# Side-chain requirements for an antibody Fv against the IS66 accessory protein TnpB

The target was TnpB, an accessory protein of the IS66 family of insertion sequence elements, from Burkholderiaceae; the sequence used may represent a single domain. The binding site combined a helical face, strands bearing exposed aromatic side chains, and neighbouring loops. All structures were computational models, and every binding outcome was a prediction drawn from them rather than a measurement.

Target sequence: MIAPPGGTRVWLAAGVTDMRRGMDGLAALVQSALGRDPFSGHIFLFRGRRGDLIKILWWSGDGMNLYAKRLERGRFVWPQADSGTVHLSAAQLSMLLEGIDWRHPERTWQPTHAA

Starting Fv: VH: EVQLVESGGGLIQPGGSLRLSCAASGLNFRNLLLSWVRQAPGKGLEWVSVIYNPRLILYADSVKGRFTISRDNSKNTLYLQMNSLRAEDTAVYYCARGFRPLDSWGQGTLVTVSS VL: DIQMTQSPSSLSASVGDRVTITCQASQDIYDDLNWYQQKPGKAPKLLIYDATTLQTGVPSRFSGSGSGTDFTFTISSLQPEDIATYYCQQTFSLPRTFGQGTRLEIK

Modelled complex:
């Protein structure tokens, strides 16, 4: 996945999305279901019914981009449909993409030190 | 350098039709996100429509069903077909290019809808 | 639709004055806000995007600030060529909506 420009926000569409939609169909959903601008350059995440497949959509200035990831095991942690559109931090996005519970991450004490 | 030149404006009676053209030069036209924005005399700016490709087109509610945006990539030209024109459609119509901001604008073409 | 309200609707100022124009969104738009300048008889010109970022070639006397719902556009020292109408625009959602404009005149 190509790194987004600075100031780019990540939006998650709560609930189930019909994953038969291609990039143009998902872009239309950004407008019709989320009330957002699909050409804003911000990143929009969708999850299918079975929970093991996400699609990520963004406009990069010269095209609409679609990235898909299916988990070999497990399901992406996802909010219920009544949550609407949810903002994700960069840390939450990273945890989500690994199939981790990004909503309730355990705090880790990192022993990392600058040498 | 990107240049956008509108044409096709003029005086038309209510209920009539006009087709506006916007000729683009200086970039790969196929990959441009293109919009129409209008400005009624002495008034502010109103976004009208945006096109990426034939399957991803959006309209302002005020023109939906009456206006059709299209592009011809072989001629580097954006079009706005305006049908069932009303007095409130009287405006200078600008074509514009951009991602997130509208960073290139044409000089506009005046459409006057009057008896 | 997200409504954008500019204040004031018009103002007069002298060359060298600091000029401030505000823009309020009807909901949180984060920093998804642009400022445009439109000189009389001309097309709009982008000055500032993403609330604070100056477009290439725009003089440094222009600046923007704010986030969320409240935004400010500033000309630090007004010049004669700054006679124009200034518009804010949100790009958070469609339709992309503009403020009603602020007409700036020189005394």
């Amino acid at each position: 996945m190509i790194a987004p420009p600075g100031g780019t926000r990540v939006w998650l569409a709560a609930g189930v999305t019909d994953m038969r939609r291609g990039m143009d169909g998902l872009a239309a959903l950004v407008q019709s279901a989320l009330g957002r601008d699909p050409f804003s350059g911000h990143i929009f995440l969708f999850r299918g019914r079975r929970g093991d497949l996400i699609k990520i959509l963004w406009w990069s200035g010269d095209g609409m981009n679609l990235y898909a990831k299916r988990l070999e095991r497990g399901r992406f942690v996802w909010p219920q449909a009544d949550s609407g559109t949810v903002h994700l931090s960069a840390a939450q996005l990273s945890m989500l993409l690994e199939g981790i519970d990004w909503r309730h991450p355990e705090r880790t004490w990192q022993p990392t030190h600058a040498a | 350098e990107v240049q956008l030149v509108e044409s096709g404006g003029g005086l038309i009676q209510p209920g009539g039709s006009l087709r506006l053209s916007c000729a683009a030069s200086g970039l790969n036209f196929r990959n441009l996100l293109l919009s129409w924005v209008r400005q009624a005399p002495g008034k502010g700016l109103e976004w009208v429509s945006v096109i990426y490709n034939p399957r991803l087109i959006l309209y302002a509610d005020s023109v939906k069903g009456r206006f059709t945006i299209s592009r011809d990539n072989s001629k580097n030209t954006l079009y706005l077909q305006m049908n069932s024109l009303r007095a409130e459609d009287t405006a200078v119509y600008y074509c514009a290019r951009g991602f997130r901001p509208l960073d290139s604008w044409g000089q506009g073409t005046l459409v006057t809808v009057s008896s | 639709d997200i409504q954008m309200t500019q204040s004031p609707s018009s103002l007069s100022a002298s060359v060298g004055d600091r000029v401030t124009i505000t823009c309020q969104a009807s909901q949180d738009i984060y920093d998804d806000l642009n400022w445009y300048q439109q000189k009389p008889g001309k097309a709009p010109k982008l000055l500032i995007y993403d609330a604070t970022t100056l477009q290439t070639g725009v003089p440094s006397r222009f600046s923007g600030s704010g986030s969320g719902t409240d935004f400010t556009f500033t000309i630090s020292s007004l010049q004669p060529e700054d006679i124009a109408t200034y518009y804010c625009q949100q790009t958070f959602s469609l339709p992309r909506t503009f403020g009603q404009g602020t007409r700036l005149e020189i005394k």

Residues are numbered sequentially along each chain, without an antibody numbering scheme. Binder residues are labelled VH or VL, and all others belong to the target.

In the starting model, VH covered a hydrophobic patch formed by Phe39 and Trp59 and reached the helix running from Asp24 to Gln31. VL met Arg9, Trp11, Arg36, Asp37 and His42. Each mutant was built from the current lead, initially this starting Fv, and compared with it. Swaps were carried forward only when a mutant became the lead.

## 1. VL Y30K, D32S and L94F

Combining VL Y30K, D32S and L94F lowered predicted affinity. VL Tyr30 had rested against Arg9 and Trp11, VL Asp32 had formed a salt bridge with Arg9, and VL Leu94 had contacted Gln31 and Asp37. The mutant could not be placed reliably, but removing an acid and adding a lysine beside Arg9 was plausibly unfavourable.

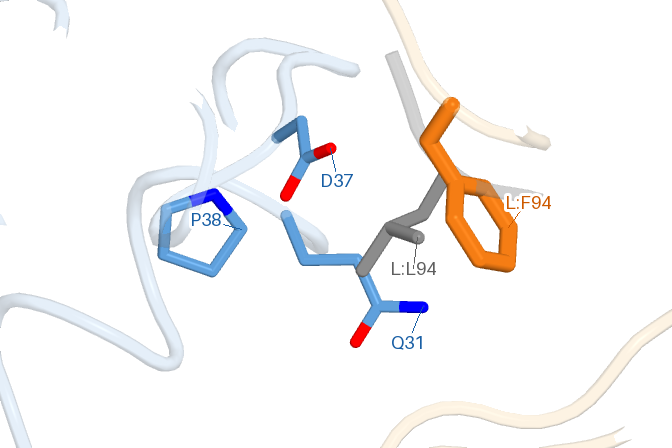
VL L94F is shown near Gln31, Asp37 and Pro38, with the old side chain gray, the new one orange and target residues blue. Only one of the repeated predictions is pictured each time, with dashes for its possible hydrogen bonds; a bond that most other predictions lack is treated as absent in the text.

## 2. VH F99I with VL T91Y and F92E

The mutant carrying VH F99I with VL T91Y and F92E was expected to be a weaker binder. VH Phe99 had spanned the loop at Phe39 and the region around Trp59, VL Phe92 had lain against Trp11 and Arg36, and VL Thr91 had only grazed the target. No dependable complex emerged, leaving the loss of aromatic surface as one possible explanation.

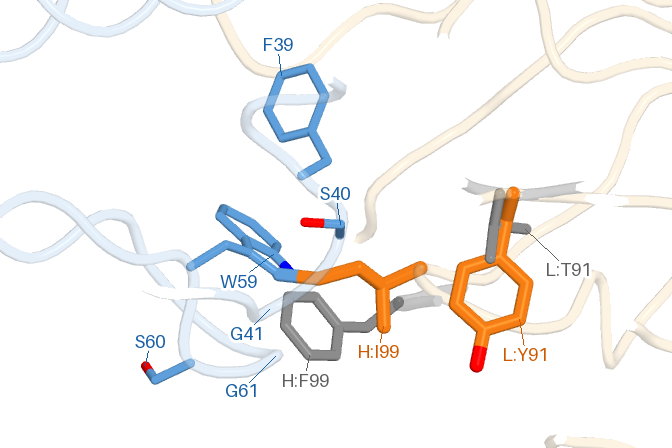
VH F99I and VL T91Y are shown with Phe39, Ser40, Gly41 and Trp59.

## 3. VL D32H and L94Q

Predicted affinity was lower with VL D32H and L94Q. Histidine could not supply the negative charge with which VL Asp32 had engaged Arg9, and glutamine made the side chain facing Gln31 and Asp37 polar. Either could have mattered, since the binding geometry was unresolved.

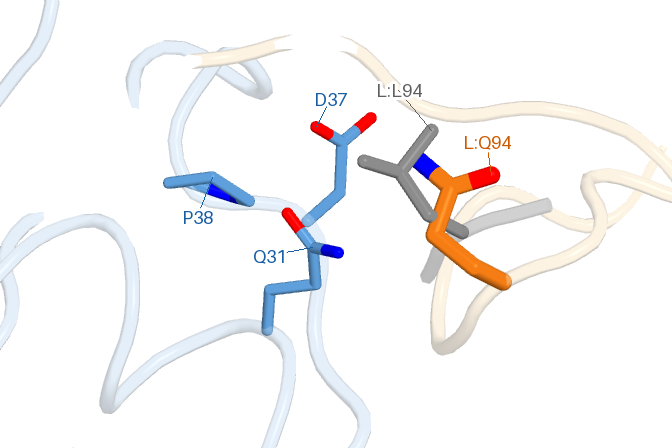
VL L94Q is shown beside Gln31, Asp37 and Pro38.

## 4. VH Y52F

The single swap VH Y52F gave a weaker predicted binder. VH Tyr52, in CDR-H2, had contacted Phe39, Trp59 and Gly63, and phenylalanine lacked only its hydroxyl. A polar tip may therefore have been useful here, although the tyrosine had shown no hydrogen bond to the target and the mutant's pose was too uncertain to test the idea.

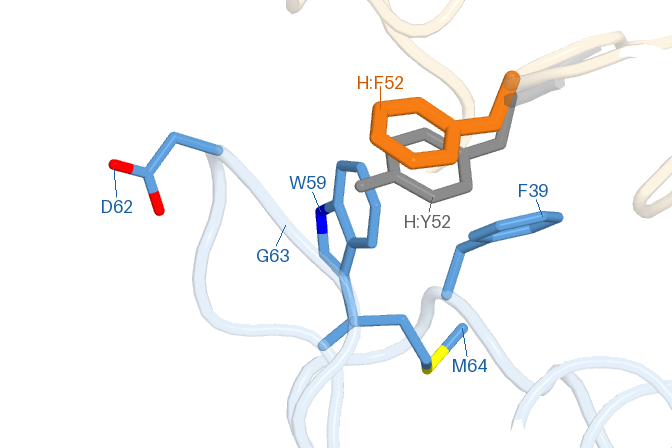
VH Y52F is shown with Phe39, Trp59, Asp62, Gly63 and Met64.

## 5. VH L58R and VL D32T

Together, VH L58R and VL D32T reduced predicted affinity. VH Leu58 had covered Gln31, Pro38 and Phe39, a largely nonpolar surface that would offer little to a charged group. Threonine also removed the charge that VL Asp32 had presented to Arg9. Without a reliable model, both explanations remained tentative.

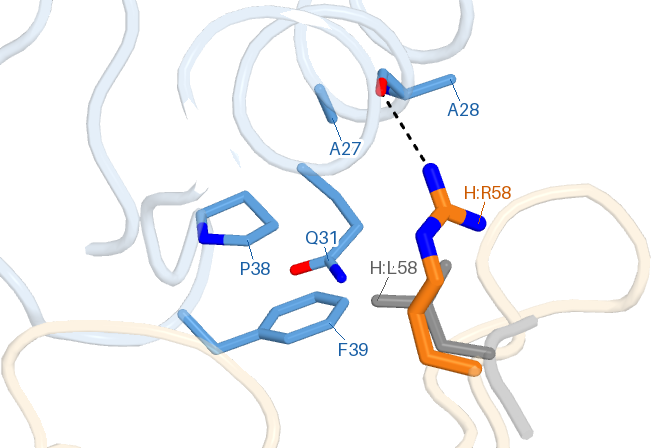
VH L58R is shown among Ala27, Ala28, Gln31, Pro38 and Phe39.

## 6. VH L58F

With VH L58F, predicted affinity was higher, and the mutant became the current lead. The phenylalanine kept the leucine's contacts with Gln31, Pro38 and Phe39, while nearby VH Leu56 gained contact with Ala28. Aromatic rings often sit well against proline and other rings, so the larger side chain probably filled this junction of helix and loop more completely.

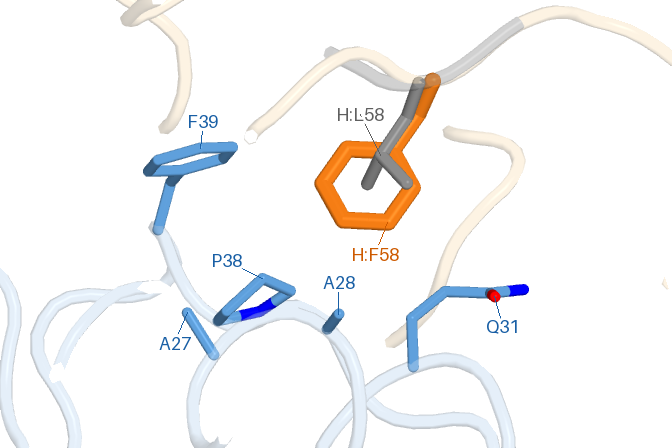
VH L58F is shown among Ala27, Ala28, Gln31, Pro38 and Phe39.

## 7. VH Y52L with VL I29R and D32S

A much weaker binder was predicted for VH Y52L with VL I29R and D32S. VH Leu52 still met Phe39 and Trp59, whereas VL Arg29 made no persistent contact where the isoleucine had brushed Arg9. VL Ser32 kept the hydrogen bond to His42 but lost the salt bridge to Arg9, and VL Leu94 lost Gln31. The missing charge pair was a likely contributor, though it was not isolated.

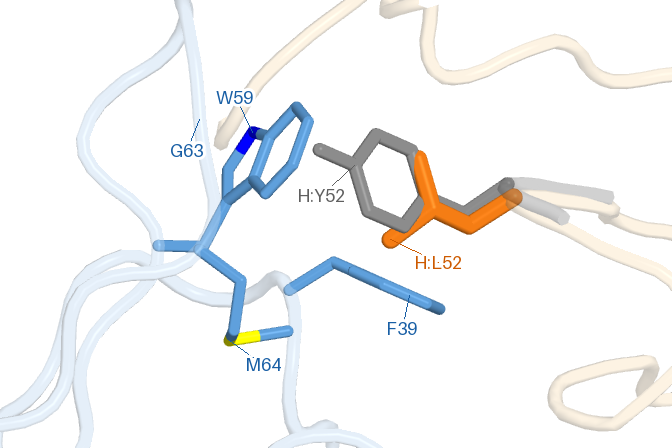
VH Y52L is shown with Phe39, Trp59, Gly63 and Met64.

## 8. VH N53Y with VL Y30E and F92W

Predicted affinity fell steeply with VH N53Y plus VL Y30E and F92W. VH Tyr53 lost the asparagine's hydrogen bond to Asp24. VL Glu30 gained a salt bridge to Arg9 but gave up Trp11, while VL Trp92 retained Trp11 and Arg36 and formed a backbone hydrogen bond with Asp37. The new polar interactions apparently did not repay the losses.

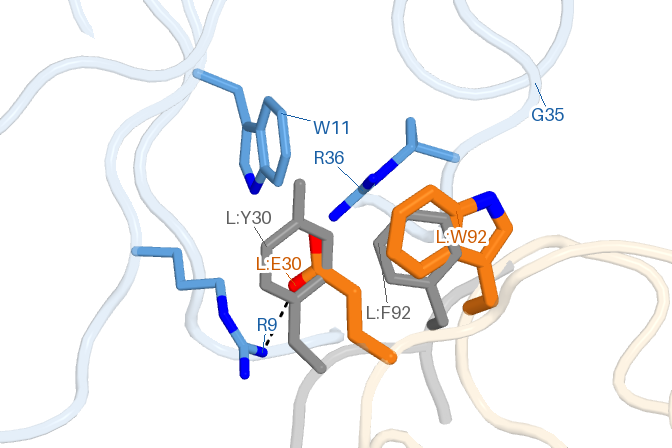
VL F92W and Y30E are shown with Arg9, Trp11, Gly35 and Arg36.

## 9. VH I57A and VL D31S

The pair VH I57A and VL D31S was expected to be a stronger binder and became the current lead. VH position 57 made no sustained contact with either side chain, and VL Ser31 only skimmed Arg9, with which the aspartate had formed a salt bridge. Elsewhere, VH Val50 gained contact with Phe39 and VH Phe58 with Ala28. CDR-H2 may have settled more closely, but neither swap could be credited alone. The salt bridge from VL position 31 was evidently dispensable in this combination, with VL Asp32 still present.

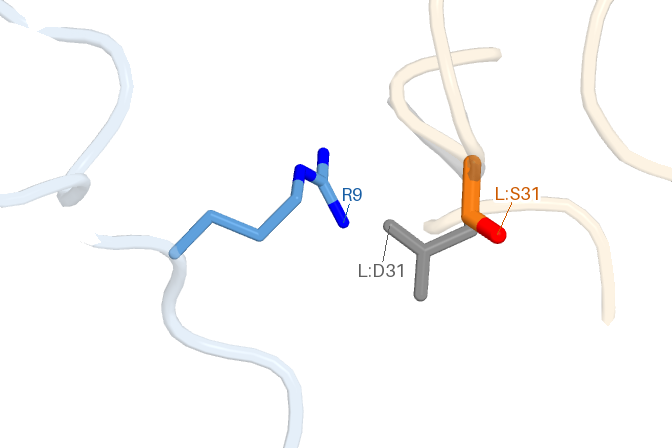
VL D31S is shown beside Arg9.

## 10. VH P101R

VH P101R left predicted affinity essentially unchanged and was not retained. Neither proline nor arginine at this CDR-H3 position engaged the target consistently. VH Arg100 gained a hydrogen bond to Thr8 and VH Leu56 reached Asp24, without evident benefit.

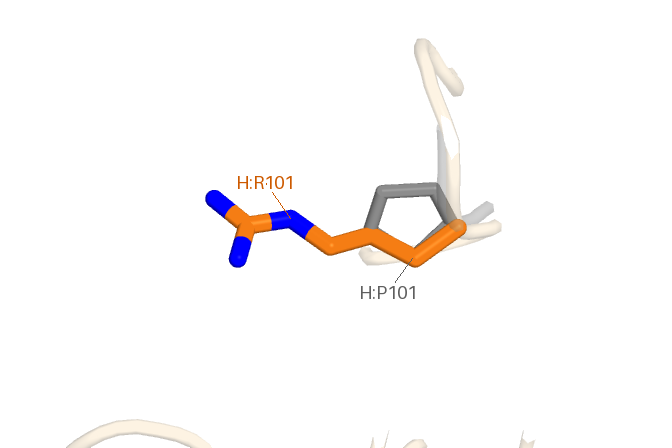
VH P101R is shown, with no target residue close enough to be drawn.

## 11. VH L56P

Introducing VH L56P lowered predicted affinity. The proline kept Ala27 and Phe39 but no longer reached Ala28. Despite small gains elsewhere, Asp24 lost both its hydrogen bond with VH Asn53 and its salt bridge with VH Arg55. Proline restricts the backbone, and it may have reshaped CDR-H2 enough to displace these neighbours.

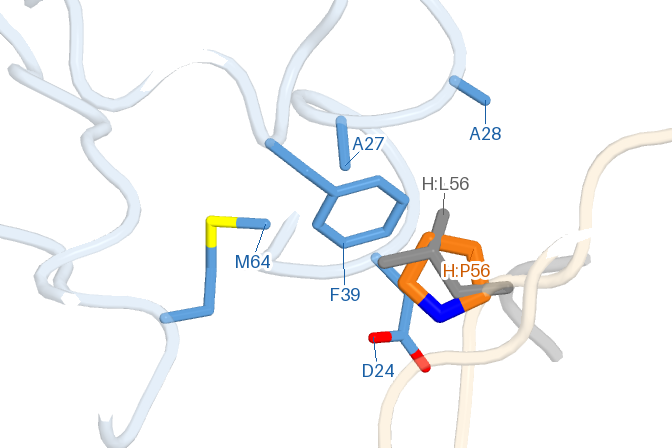
VH L56P is shown with Asp24, Ala27, Ala28, Phe39 and Met64.

## 12. VH L56F with VL D32F and L94N

The combination of VH L56F with VL D32F and L94N was expected to be a far weaker binder, and its orientation could not be established. A ring may have crowded the space that VH Leu56 had occupied against Ala27, Ala28 and Phe39. VL Phe32 could not reproduce the aspartate's bonds to Arg9 and His42, and VL Asn94 offered less nonpolar surface than leucine to Gln31, Asp37 and Pro38.

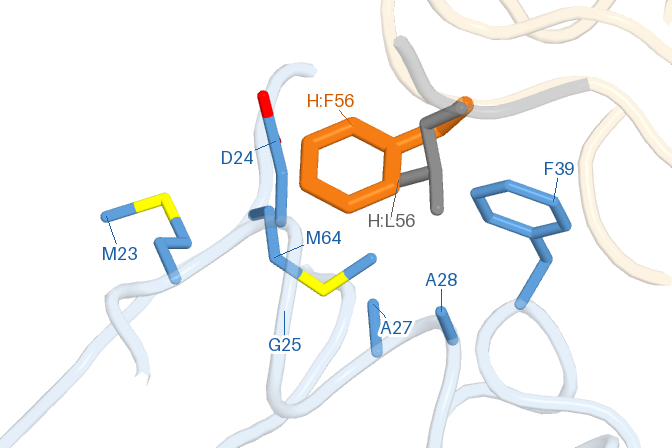
VH L56F is overlaid on the earlier design's pose, near Asp24, Ala27, Ala28 and Phe39.

## 13. VH L33E with VL S93T and R96H

Predicted affinity was much lower for VH L33E with VL S93T and R96H. VH Leu33 had lain against Phe39 and Trp59, where burying a carboxylate would probably be costly. VL Arg96 had paired with Asp37, a role poorly suited to the shorter, mostly neutral histidine, while VL Ser93 had been peripheral. No trustworthy complex was available to check these inferences.

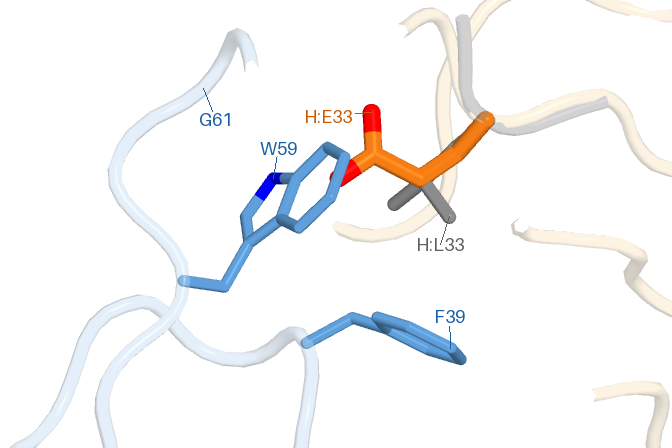
VH L33E is overlaid on the earlier design's pose, near Phe39, Trp59 and Gly61.

## 14. VH P54S

On its own, VH P54S produced a weaker predicted binder. Neither residue made lasting contact with the target, yet VL Phe92 lost a backbone hydrogen bond with Asp37 and VL Leu94 lost Pro38. The contacts did not explain how a CDR-H2 swap caused these distant changes.

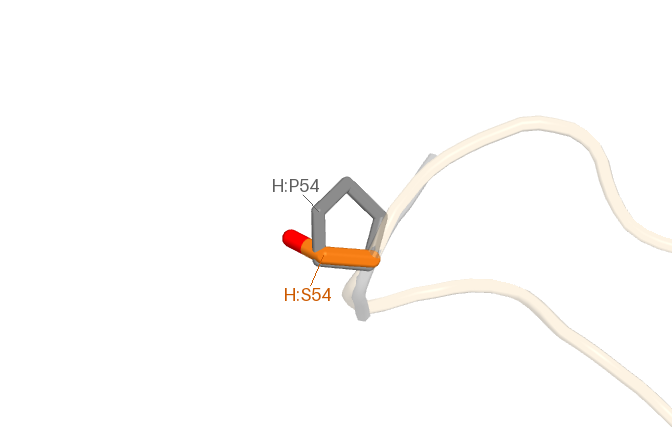
VH P54S is shown, with no target residue within drawing range.

## 15. VH R55H, L56Y and F99D

A large drop in predicted affinity accompanied VH R55H, L56Y and F99D. The swaps removed the arginine paired with Asp24, enlarged the side chain facing Ala27 and Ala28, and replaced the ring lying over Gly41, Trp59, Ser60 and Gly61 with a small acid. Each was plausibly harmful, but the mutant had no well-defined binding mode.

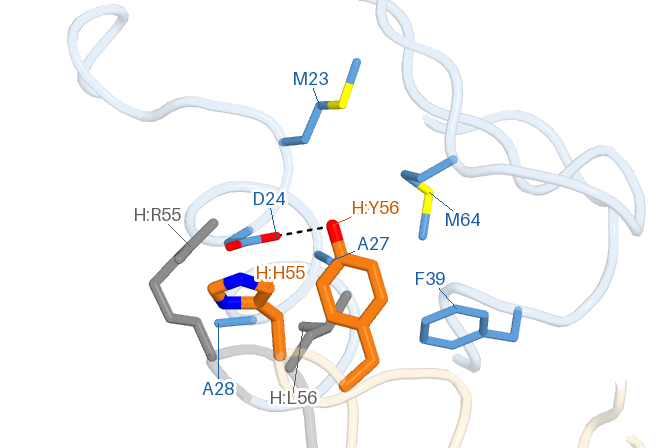
VH L56Y and R55H are shown with Asp24, Ala27, Ala28 and Phe39.

## 16. VH Y52R, P54S and G98S

The mutant with VH Y52R, P54S and G98S had higher predicted affinity and became the current lead. VH Arg52 preserved the tyrosine's contacts with Phe39 and Trp59, neither serine engaged the target steadily, and VL Leu94 gained a backbone hydrogen bond to Gln31. Arginine can lie against aromatic rings while providing a polar tip, which phenylalanine and leucine had lacked at this position. Its contribution was not isolated, however. Because VH P54S alone had lowered predicted affinity, that swap was either outweighed or behaved differently in this setting.

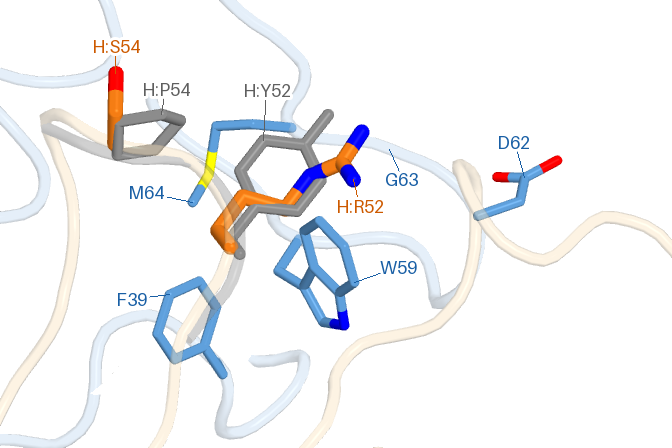
VH Y52R and P54S are shown with Phe39, Trp59, Asp62, Gly63 and Met64.

## 17. VH L56D and VL D32Q

With VH L56D and VL D32Q, the Fv was expected to be a much weaker binder. VH Asp56 kept Phe39 but lost Ala27 and Ala28, and brought a negative charge close to Asp24. VH Asn53 lost its hydrogen bond to Asp24, although VH Arg52 gained a salt bridge there. VL Gln32 still bonded to His42 but no longer paired with Arg9. Repulsion at one site and lost attraction at the other probably both contributed.

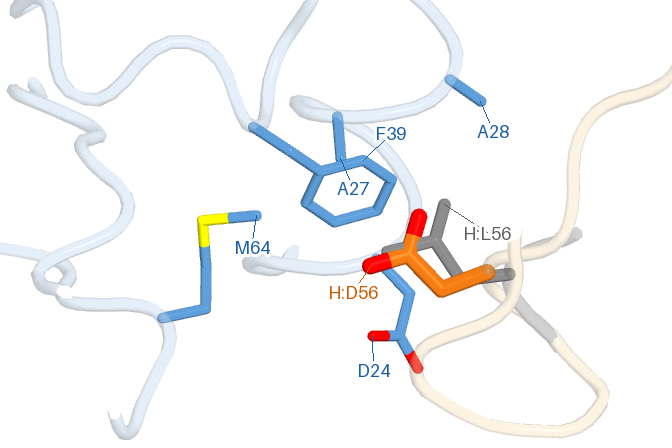
VH L56D is shown with Asp24, Ala27, Ala28, Phe39 and Met64.

## 18. VH F58R and VL Y30W

Predicted affinity was lower after VH F58R and VL Y30W. VH Arg58 kept Ala28 and hydrogen-bonded to Gln31, but relinquished Pro38 and Phe39. VL Trp30 retained Arg9 and Trp11 and added His87, while VL Leu94 lost its backbone bond to Gln31. Uncovering Pro38 and Phe39 seemed the likelier cause, consistent with mutant 5, although arginine was never tested alone at this position.

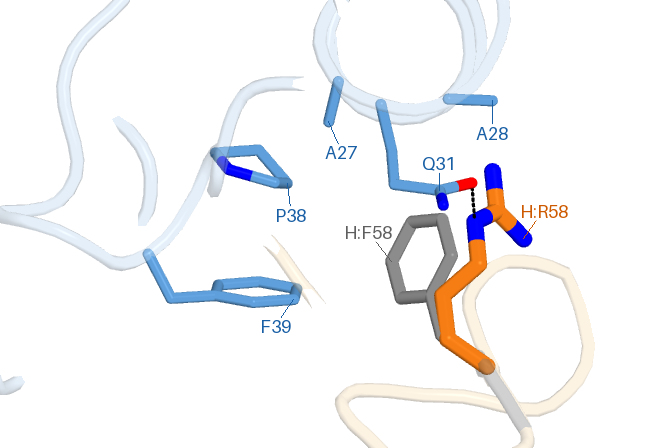
VH F58R is shown among Ala27, Ala28, Gln31, Pro38 and Phe39.

## The final design and the preferences of the site

Mutant 16 was the best design overall, with a predicted affinity far higher than that of the starting Fv and a moderately confident interface model. It carried VH Y52R, P54S, I57A, L58F and G98S, together with VL D31S, whose serine hydrogen-bonded to Arg9 in this model.

Final Fv: VH: EVQLVESGGGLIQPGGSLRLSCAASGLNFRNLLLSWVRQAPGKGLEWVSVIRNSRLAFYADSVKGRFTISRDNSKNTLYLQMNSLRAEDTAVYYCARSFRPLDSWGQGTLVTVSS VL: DIQMTQSPSSLSASVGDRVTITCQASQDIYSDLNWYQQKPGKAPKLLIYDATTLQTGVPSRFSGSGSGTDFTFTISSLQPEDIATYYCQQTFSLPRTFGQGTRLEIK

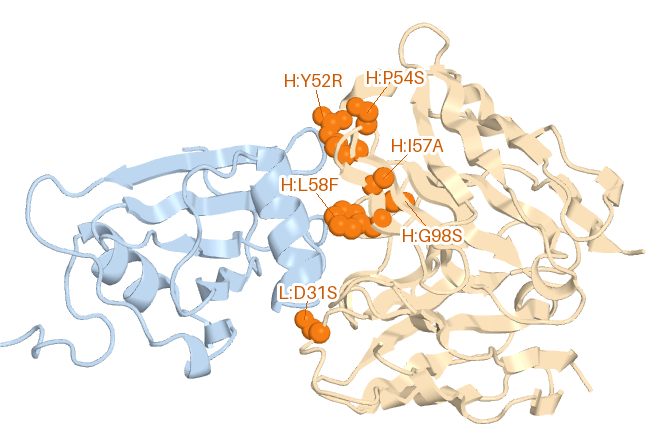
The final complex is shown with the target pale blue, the binder pale orange and the side chains that differ from the start as orange spheres.

The predictions favoured a largely nonpolar cover over Phe39 and Trp59, supplied by VH Leu33, Val50, Leu56, Phe58 and Phe99. Phenylalanine at VH 58, against Pro38 and Phe39, was the only improvement traced to a single swap. Leucine suited VH 56 beside the helix, and VH 52 appeared to prefer a large side chain with a polar end, such as tyrosine or arginine.

Around this core, the models favoured complementary polar groups: VH Asn53 and Arg55 for Asp24, VL Arg96 for Asp37, and VL Asp32 for Arg9 and His42. Every mutant lacking VL Asp32 was a weaker predicted binder, though each carried other swaps, whereas VL 31 accepted serine. The best designs also kept aromatic residues at VL 30 and 92 against Trp11, and leucine at VL 94.

The predictions argued against proline at VH 56 and, less directly, against acids on the hydrophobic patch or near Asp24 and arginine at VH 58. New hydrogen bonds and salt bridges brought no predicted gain in mutants that also gave up contact with Phe39 or Trp11.